The target is an antibiotic biosynthesis monooxygenase family protein from Clostridium, and the sequence shown may be only one domain of it.

Target: MFVVIVKNKVKVEGKEEYIDVSRKFASDMTKVDGCIDAKVLVSNQEEDVVLNYELWESEEVFKKYDGSVFLKYKPELREYFIGNITETFEV

The binder is an antibody Fv made of a heavy chain variable domain (HC) and a light chain variable domain (LC). Residues are numbered sequentially along each chain, so the numbers do not follow an antibody numbering scheme.

Starting design: VH: EVQLVESGGGLVQPGGSLRLSCAASGFTDKLDTDHWVRQAPGKGLEWVAEFDGYYKDTYYADSVKGRFTISADTSKNTAYLQMNSLRAEDTAVYYCARSQISRYPSMADGYFDYWGQGTLVTVSS VL: DIQMTQSPSSLSASVGDRVTITCRASQSDVYYVAWYQQKPGKAPKLLIYSASTLQSGVPSRFSGSRSGTDFTLTISSLQPEDFATYYCQQELRSPYTFGQGTKVEIK

In silico complex, binder last:
């Protein structure tokens, strides 16, 4: 199994909106073939950080995914987005 | 081969109108966004307008808002820039350009990986 | 609107020199910048996008970096074909504003 963690830095004044939209995005991600789970993790250490967690059947399945679910939510997320980094893991 | 070809430039009097066309060929990605970028003689680059082919949104620079209209005909793979109430400061080479709508985790959409050759618009008495 | 302040306006350099061009964003939420090369009478050509990602087909002597609101284009060993004008451009949101350009000339 393959894990993708995206650490998003967000504008604090829009964090609640970002979290709400991210949860809808994660819910739709759980419906993607080969995506086992998706969650929003809210940092209790860093005020401006929201993580997206995704669990995939394999790295190959993840790399074949076209990224289309995100396009529905991108306009709302982008308003408060600052930047991100991605880390991947084998399970 | 990917190509963008502008046409419709020329000499026009102040207050006049022109319509620019940008014909696209060789593109395989259907999530492209159409842009117009202009360059006045001896000057830098200025973004003018955007048509987002996925979200169907339009955006304009303040300098052209209300005077210019961007549109696209997907059946012809062609974008248009209708320029009305032209002013001397609109004199420039007009480039059409394309960007790709980014996918997660990227949020960046505003870089132009394909450009046409440019078409000259001169607004002069 | 986001302003992009590019420096220097021009520079003279010799083949083989390391060249550095800097672009500063007026707002701290700009994390993504593109760099373009333009030769006289030609359209701009994308070199770098998203601050540091090299466009396909662009030589590896070109690199980009970010430090806060400062973005840098570096040419590690200037070649004869690199004499051109370079532009930065913020990728975050419309209007997608450009720096004023940097002309790189032969010394």
């Amino acid at each position: 199994m393959f894990v993708v963690i995206v650490k998003n830095k967000v504008k604090v004044e829009g964090k609640e909106e970002y979290i709400d939209v991210s949860r809808k995005f994660a819910s739709d991600m759980t419906k993607v073939d080969g995506c086992i789970d998706a969650k929003v993790l809210v940092s209790n250490q860093e005020e401006d950080v929201v993580l997206n967690y995704e669990l995939w059947e394999s790295e190959e399945v993840f790399k074949k995914y076209d990224g289309s679910v995100f396009l529905k939510y991108k306009p709302e997320l982008r308003e408060y987005f600052i930047g991100n980094i991605t880390e991947t893991f084998e399970v | 081969e990917v190509q963008l070809v502008e046409s419709g430039g020329g000499l026009v009097q102040p207050g006049g109108s022109l319509r620019l066309s940008c014909a696209a060929s060789g593109f395989t990605d259907k999530l492209d966004t159409d842009h117009w970028v202009r360059q006045a003689p001896g000057k830098g680059l200025e973004w003018v307008a955007e048509f987002d082919g996925y979200y169907k949104d339009t955006y304009y620079a303040d300098s052209v808002k209300g005077r210019f209209t961007i549109s696209a005909d997907t059946s012809k793979n062609t974008a248009y820039l209708q320029m009305n109430s032209l002013r001397a400061e609109d004199t420039a080479v007009y480039y059409c350009a394309r960007s790709q709508i980014s996918r997660y985790p990227s949020m960046a959409d505003g870089y132009f990986d394909y450009w046409g050759q440019g078409t000259l618009v001169t607004v002069s008495s | 609107d986001i302003q992009m302040t590019q420096s220097p306006s021009s520079l003279s350099a010799s083949v083989g020199d390391r060249v550095t061009i800097t672009c500063r964003a007026s707002q701290s939420d700009v994390y993504y910048v593109a760099w373009y090369q333009q030769k006289p009478g030609k359209a701009p050509k994308l070199l770098i996008y998203s601050a540091s990602t090299l466009q396909s087909g662009v030589p590896s002597r070109f690199s980009g970096s970010r430090s806060g609101t400062d973005f840098t284009l570096t040419i590690s060993s200037l070649q004869p074909e690199d004499f051109a004008t370079y532009y930065c451009q913020q990728e975050l949101r419309s209007p997608y504003t450009f720096g004023q350009g940097t002309k790189v000339e032969i010394k």

The site combines greasy surface with charge. Target helices supply Phe25, Phe70, Leu71, Lys74, Pro75, Leu77 and Arg78; strands supply Val6, Ile82 and Asn84; loops supply Asp66 and Phe81. In the starting model, the third HC loop does most of the work. HC Tyr104 and HC Met107 lie against the greasy residues, and HC Asp109 forms salt bridges with target Lys74 and Arg78. HC Tyr54 and HC Tyr55 cover target Leu71 and Pro75, while LC Tyr31 rests on target Ile82.

The structures and the binding effects alike are computed: treat them as a prediction model's reasonable guesses, not as laboratory results. Each trial is compared with the incumbent, the best design so far, which at first is the starting design.

### Trial 1: LC positions 31 and 32

Two neighbors in the first LC loop change: tyrosine 31 to leucine and tyrosine 32 to threonine. In the incumbent, LC Tyr31 packs against target Ile82, while LC Tyr32 only grazes target Phe81 and Asn84.

The pair is predicted to be harmless, with no real change either way, and the incumbent stays. LC Leu31 now makes only slight contact with target Asn84, and LC Thr32 has no lasting contact. Presumably these two tyrosines contribute little in this version of the interface.

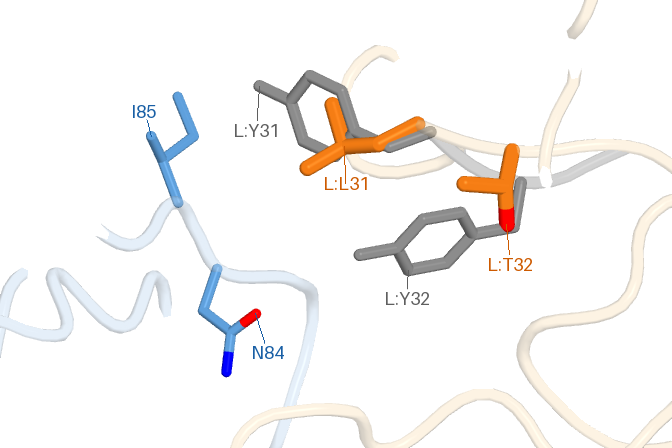
Close-up of LC tyrosine 31 to leucine and tyrosine 32 to threonine, with the old side chains in gray, the new ones in orange, and target Asn84 and Ile85 in blue. Dashes in these pictures mark polar contacts in a single prediction; the text counts only contacts that most of the models share.

### Trial 2: HC positions 31 and 109

The mutations are HC leucine 31 to valine, in the first loop, and HC aspartate 109 to alanine, in the third. HC Leu31 brushes target Leu71. HC Asp109 forms salt bridges with target Lys74 and Arg78 and also lies against Arg78.

Together they are predicted to be damaging, and the incumbent is kept. The model no longer places the complex with confidence, so no new contacts can be read. A likely reason is charge: alanine cannot pair with the two basic target residues. The valine may also contribute, since the two were not separated.

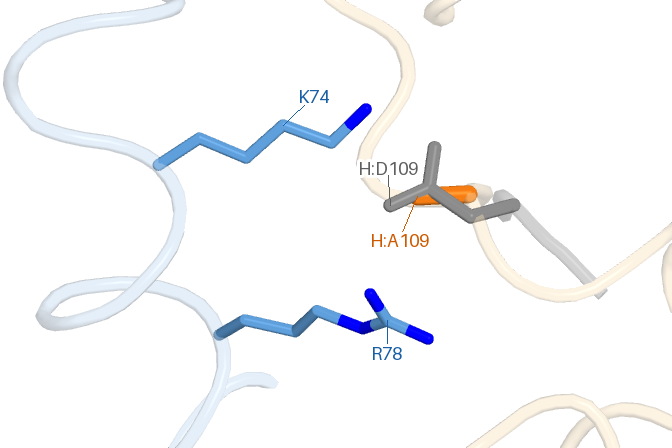
Close-up of HC aspartate 109 to alanine, with target Lys74 and Arg78.

### Trial 3: HC positions 103 and 107

Two third-loop residues change: HC arginine 103 to isoleucine and HC methionine 107 to phenylalanine. The side chain of HC Arg103 hydrogen-bonds to the backbone of target Asp66 and packs on that residue. HC Met107 sits among target Phe70, Leu77 and Phe81.

This pair is predicted to be highly beneficial, and it becomes the incumbent. HC Ile103 now packs on target Gly67 and Leu71. HC Phe107 keeps its predecessor's greasy neighbors and adds Arg78, while LC Tyr31 loses its packing on Ile82. The probable gain is a better match of greasy and aromatic side chains to a greasy surface, though the trial cannot divide the credit.

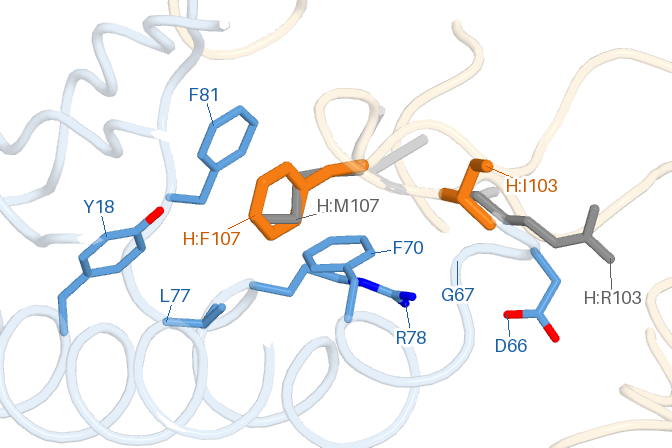
Close-up of HC methionine 107 to phenylalanine and arginine 103 to isoleucine, with target Tyr18, Asp66, Gly67, Phe70, Leu77, Arg78 and Phe81.

### Trial 4: HC positions 54 and 102

Here HC tyrosine 54 to asparagine, in the second loop, is combined with HC serine 102 to proline, in the third. HC Tyr54 packs on target Leu71. HC Ser102 hydrogen-bonds to target Lys74 through both its backbone and its side chain.

The result is predicted to be severely deleterious, so the mutations are dropped. The complex has no trustworthy placement, and the new contacts are unknown. One plausible cause is that proline has no side-chain group able to replace serine's hydrogen bond to Lys74, but the asparagine could be equally to blame.

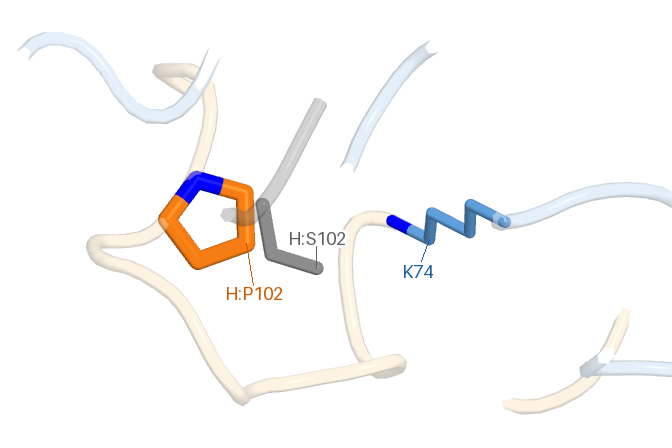
Close-up of HC serine 102 to proline, with target Lys74.

### Trial 5: HC position 102 and LC position 31

The mutations are HC serine 102 to lysine and LC tyrosine 31 to tryptophan. HC Ser102 still makes its two kinds of hydrogen bond to target Lys74. In the current incumbent, LC Tyr31 packs on target Gly83 and Asn84, and its side chain hydrogen-bonds to the backbone of Asn84.

The pair is predicted to be advantageous by a clear margin, and it is carried forward. HC Lys102 keeps only the backbone hydrogen bond to Lys74. LC Trp31 spreads over target Lys9, Ile82, Gly83 and Asn84. Nearby, LC Asp29 gains a salt bridge with target Lys11, although LC Arg93 now sits close to that same positive charge. Tryptophan's larger aromatic surface probably helps, but the lysine's share is unknown.

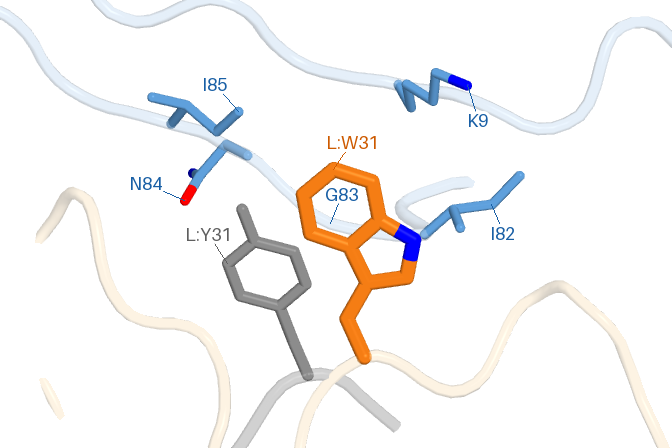
Close-up of LC tyrosine 31 to tryptophan, with target Lys9, Ile82, Gly83, Asn84 and Ile85.

### Trial 6: HC position 105 and LC position 32

HC proline 105 to glutamine is paired with LC tyrosine 32 to tryptophan. HC Pro105 packs on target Val6 and makes a backbone hydrogen bond to Asn84. LC Tyr32 packs on target Phe81.

Despite its busy interface, this variant is predicted to be strongly harmful, and the incumbent remains. HC Gln105 touches Val6, Phe25 and Phe70, hydrogen-bonds to Asn52 and Glu54, and keeps the backbone bond to Asn84. LC Trp32 still packs on Phe81. Beside them, HC Tyr104 trades its contacts with Asn8, Phe25 and Asn52 for others with Val4, Glu54 and Phe62. These contacts do not explain the drop.

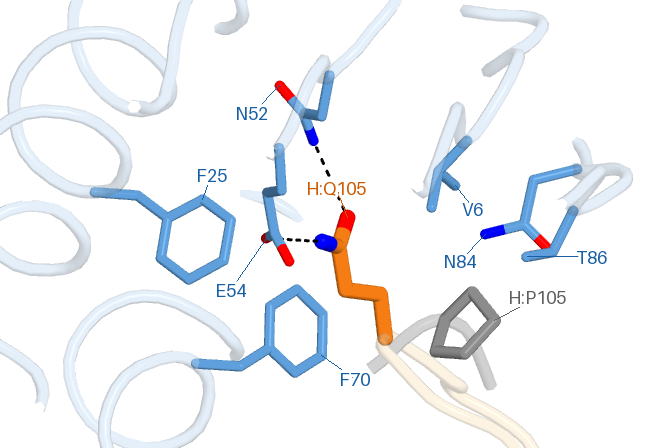
Close-up of HC proline 105 to glutamine, with target Val6, Phe25, Asn52, Glu54, Phe70, Asn84 and Thr86.

### Trial 7: HC positions 54, 103 and 104, and LC position 32

Four mutations arrive together: HC tyrosine 54 to lysine, HC isoleucine 103 to valine, HC tyrosine 104 to phenylalanine and LC tyrosine 32 to asparagine. HC Tyr54 covers target Leu71, and HC Ile103 packs on Gly67 and Leu71. HC Tyr104 packs on Val6, Phe25, Asn52 and Phe70 and hydrogen-bonds to Asn8 and Asn52. LC Tyr32 rests on Phe81.

As a set they are predicted to be very damaging, and none is kept. The model offers no reliable view of the new interface. Phenylalanine lacks the hydroxyl of tyrosine, so lost hydrogen bonds at position 104 may matter, but any of the four could be responsible.

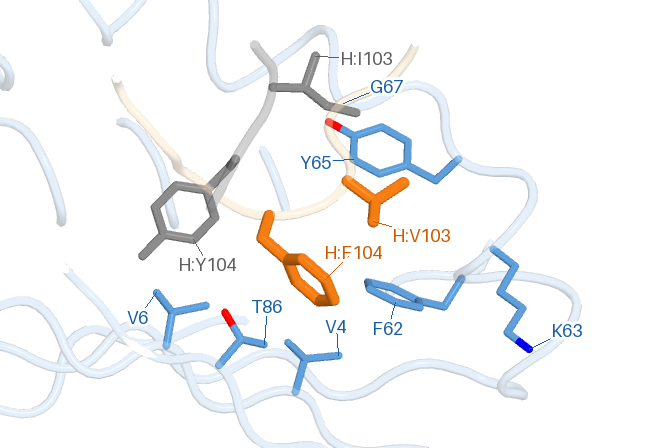
Close-up of HC tyrosine 104 to phenylalanine and isoleucine 103 to valine, with target Val4, Val6, Phe62, Lys63, Tyr65, Gly67 and Thr86.

### Trial 8: HC positions 106 and 107

This trial makes HC serine 106 to methionine and HC phenylalanine 107 to leucine. HC Ser106 makes only passing contact with target Phe70 and Lys74. HC Phe107 is well buried among Phe70, Lys74, Leu77, Arg78 and Phe81.

A large loss follows: the pair is predicted to be deleterious, and the incumbent stands. The pose is too uncertain to show what the new side chains touch. Leucine is greasy but has no aromatic ring, which may suit the target's phenylalanines less well; the methionine next door remains a possible culprit.

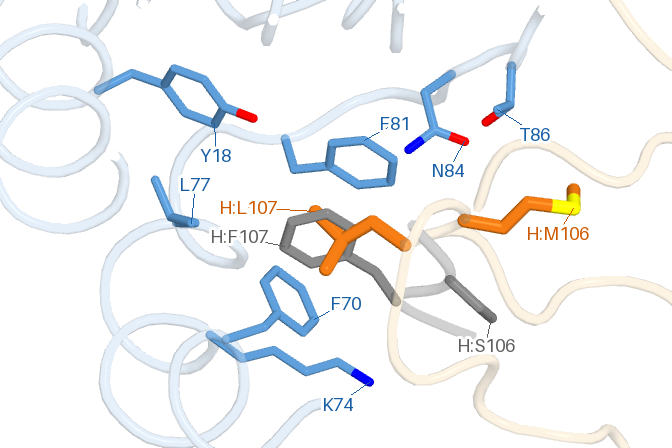
Close-up of HC phenylalanine 107 to leucine and serine 106 to methionine, with target Tyr18, Phe70, Lys74, Leu77, Phe81, Asn84 and Thr86.

### Trial 9: HC positions 54 and 101

HC tyrosine 54 to histidine is tried with HC isoleucine 101 to valine. HC Tyr54 packs on target Leu71, and HC Ile101, at the start of the third loop's contact region, just reaches Leu71 and Lys74.

The model expects this to be harmful, and by a wide margin, so the incumbent does not change. Again the complex is not placed confidently. Histidine's ring is smaller and more polar than tyrosine's, which may leave Leu71 less well covered. The role of the valine cannot be separated.

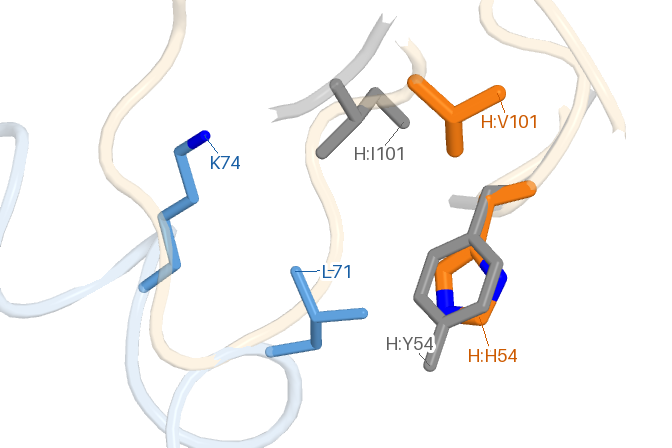
Close-up of HC tyrosine 54 to histidine and isoleucine 101 to valine, with the variant laid onto the earlier design's pose and target Leu71 and Lys74 shown.

### Trial 10: HC positions 104, 105 and 106, and LC position 92

Three adjacent HC residues and one LC residue change: HC tyrosine 104 to histidine, HC proline 105 to tyrosine, HC serine 106 to aspartate and LC leucine 92 to arginine. HC Tyr104 packs on target Val6, Phe25, Asn52 and Phe70, with hydrogen bonds to Asn8 and Asn52. HC Pro105 touches Val6 and bonds to Asn84 through its backbone. HC Ser106 is marginal, and LC Leu92 packs on Phe81.

The group is predicted to be clearly helpful and becomes the incumbent. HC Tyr105 now packs on Val6, Phe25, Asn52 and Glu54, hydrogen-bonds to Glu54 and retains the backbone bond to Asn84. HC His104 moves to Met29, Phe62, Tyr65 and Gly67, also hydrogen-bonding to Glu54 and pairing backbone to backbone with Gly67. HC Asp106 makes a backbone hydrogen bond to Lys74. The side chain of LC Arg92 hydrogen-bonds to the backbone of Arg78, Glu79 and Phe81, even though it lies near the positive charges of Lys11 and Arg78. Tyrosine at 105 probably helps by joining an aromatic ring to a polar group, but the gain belongs to all four together.

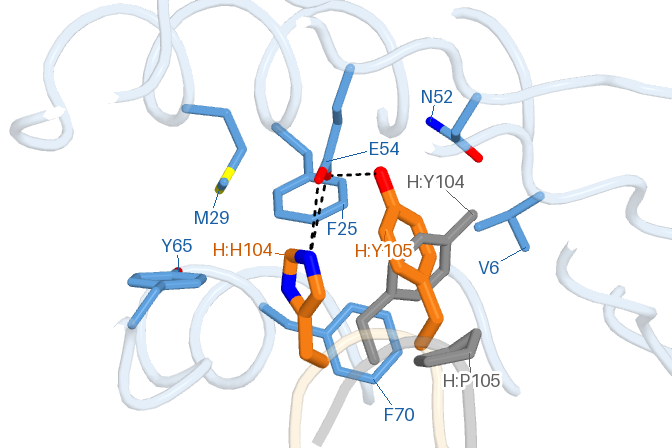
Close-up of HC tyrosine 104 to histidine and proline 105 to tyrosine, with target Val6, Phe25, Met29, Asn52, Glu54, Tyr65 and Phe70.

### Trial 11: HC positions 52 and 108

The mutations are HC aspartate 52 to asparagine, in the second loop, and HC alanine 108 to phenylalanine, in the third. Neither old residue has a steady contact with the target.

Their combination is predicted to be beneficial, a plain improvement, and it is adopted. HC Asn52 still touches nothing, whereas HC Phe108 packs on target Arg78 and Phe81. LC Tyr32 now packs on Gly83, and its side chain hydrogen-bonds to the backbone of Asn84. LC Arg92 gives up its backbone hydrogen bond to Arg78 but is no longer crowded by that residue's charge. The new aromatic contact at 108 is the likelier source of the gain, though an indirect effect from position 52 is possible.

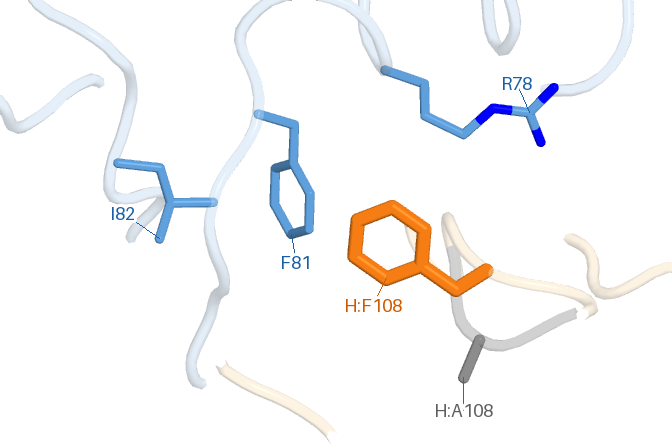
Close-up of HC alanine 108 to phenylalanine, with target Arg78, Phe81 and Ile82.

### Trial 12: HC position 108 and LC position 92

HC phenylalanine 108 to asparagine is joined by LC arginine 92 to leucine. HC Phe108 packs on target Arg78 and Phe81. The side chain of LC Arg92 hydrogen-bonds to the backbone of Arg78, Glu79 and Phe81 while sitting near the like charge of Lys11.

The pair is predicted to be damaging, and the incumbent is retained. HC Asn108 has no steady contact, and LC Leu92 keeps only a backbone hydrogen bond to Arg78. Farther away, HC His104 loses its packing on Met29 and Gly67 and its hydrogen bond to Glu54. Leucine cannot replace arginine's side-chain hydrogen bonds, which may account for part of the loss.

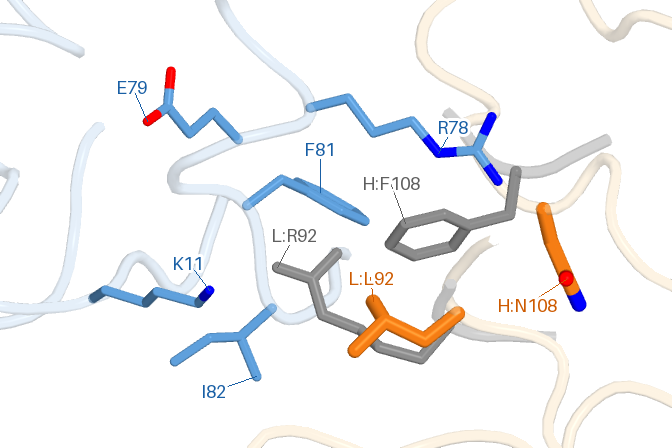
Close-up of LC arginine 92 to leucine and HC phenylalanine 108 to asparagine, with target Lys11, Arg78, Glu79, Phe81 and Ile82.

### Trial 13: HC positions 107 and 109

Both mutations look conservative: HC phenylalanine 107 to isoleucine and HC aspartate 109 to glutamate. HC Phe107 packs on target Phe70, Leu77, Arg78 and Phe81 and makes a backbone hydrogen bond to Arg78. HC Asp109 bridges Lys74 and Arg78.

They are nevertheless predicted to be harmful, though not drastically, and are not carried forward. HC Ile107 keeps the backbone bond but loses Leu77. HC Glu109 keeps its salt bridge with Lys74 and loses the one with Arg78. HC His104 again gives up Met29, Gly67 and the bond to Glu54. The missing charge pair is a reasonable suspect, alongside the lost aromatic ring.

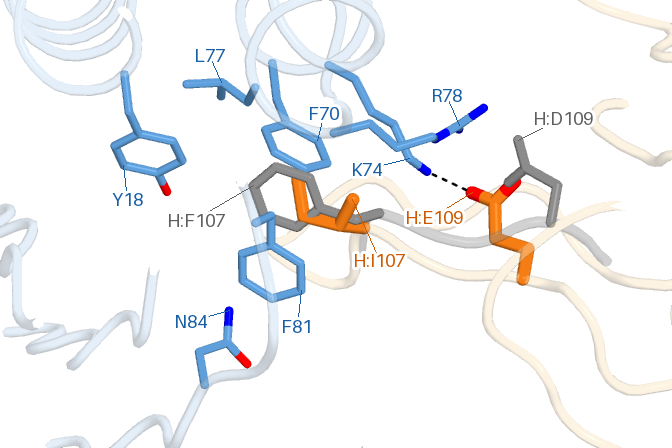
Close-up of HC phenylalanine 107 to isoleucine and aspartate 109 to glutamate, with target Tyr18, Phe70, Lys74, Leu77, Arg78, Phe81 and Asn84.

### Trial 14: HC positions 106 and 107

HC aspartate 106 to tryptophan is combined with HC phenylalanine 107 to methionine. HC Asp106 hydrogen-bonds to target Lys74 through its backbone, and HC Phe107 holds the greasy contacts described in the previous trial.

This is predicted to be deleterious to a large degree, leaving the incumbent in place. No dependable interface emerges. Tryptophan is far bulkier than aspartate and may not fit beside Lys74, but the return to methionine at 107 could also hurt.

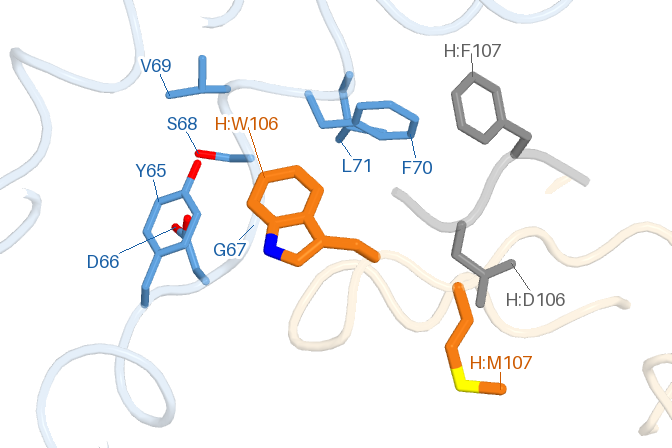
Close-up of HC aspartate 106 to tryptophan and phenylalanine 107 to methionine, with the variant laid onto the earlier design's pose and target Tyr65, Asp66, Gly67, Ser68, Val69, Phe70 and Leu71 shown.

### Trial 15: HC positions 54, 101, 103 and 104

Four HC mutations are made at once: tyrosine 54 to valine, isoleucine 101 to glutamine, isoleucine 103 to tyrosine and histidine 104 to isoleucine. HC Tyr54 packs on target Leu71, which HC Ile101 also lightly touches along with Lys74. HC Ile103 packs on Gly67 and Leu71. HC His104 contacts Met29, Phe62, Tyr65 and Gly67 and hydrogen-bonds to Glu54.

The set is predicted to be far from tolerated: the loss is large, and the incumbent holds. The new arrangement cannot be read with confidence. Isoleucine has no polar side-chain group to replace histidine's bond to Glu54, one likely factor among four changes.

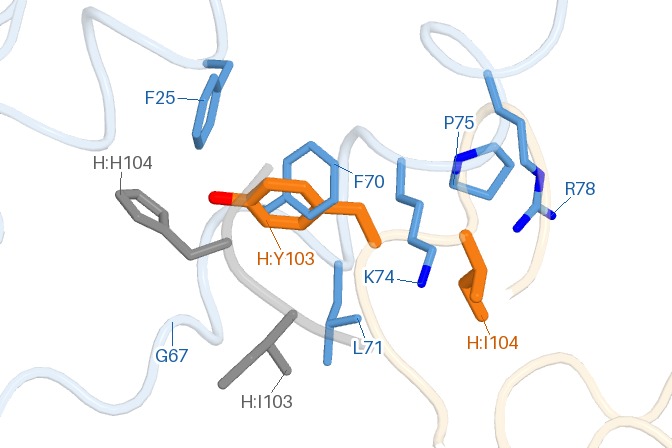
Close-up of HC histidine 104 to isoleucine and isoleucine 103 to tyrosine, with the variant laid onto the earlier design's pose and target Phe25, Gly67, Phe70, Leu71, Lys74, Pro75 and Arg78 shown.

### The final design

The overall best is the design adopted in trial 11, which is predicted to be far better than the start.

Final design: VH: EVQLVESGGGLVQPGGSLRLSCAASGFTDKLDTDHWVRQAPGKGLEWVAEFNGYYKDTYYADSVKGRFTISADTSKNTAYLQMNSLRAEDTAVYYCARSQIKIHYDFFDGYFDYWGQGTLVTVSS VL: DIQMTQSPSSLSASVGDRVTITCRASQSDVWYVAWYQQKPGKAPKLLIYSASTLQSGVPSRFSGSRSGTDFTLTISSLQPEDFATYYCQQERRSPYTFGQGTKVEIK

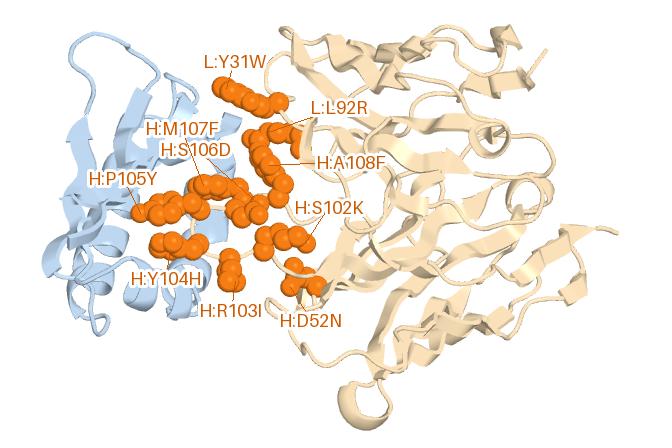
The whole final complex, with the target in pale blue, the binder in pale orange, and the side chains that differ from the start as orange spheres.

### What this target wants from a binder

The predictions favor a third HC loop that places greasy and aromatic side chains on the target's greasy surface and polar or charged ones at its edges. Position 107 favors phenylalanine among target Phe70, Leu77 and Phe81; leucine, isoleucine and methionine each appear in losing trials, always with a partner mutation. Phenylalanine at 108 adds contact with Arg78 and Phe81. Isoleucine at 103 suits Gly67 and Leu71.

At 104 and 105, histidine and tyrosine arrive together and both reach Glu54, so they are best treated as a pair. Position 109 favors aspartate, whose negative charge meets both Lys74 and Arg78; alanine and glutamate both accompany losses. HC Tyr54 is worth keeping over Leu71, since asparagine, lysine, histidine and valine all appear in heavily losing sets.

On the light chain, the predictions favor tryptophan at 31 for broad contact and arginine at 92 for its hydrogen bonds to the target's backbone, despite the nearby positive charge of Lys11.

They advise against proline at HC 102, bulky methionine or tryptophan at HC 106, and glutamine at HC 105, where added contacts did not bring a better prediction. Because every trial combined mutations, these cautions are leads to test one at a time, not settled rules.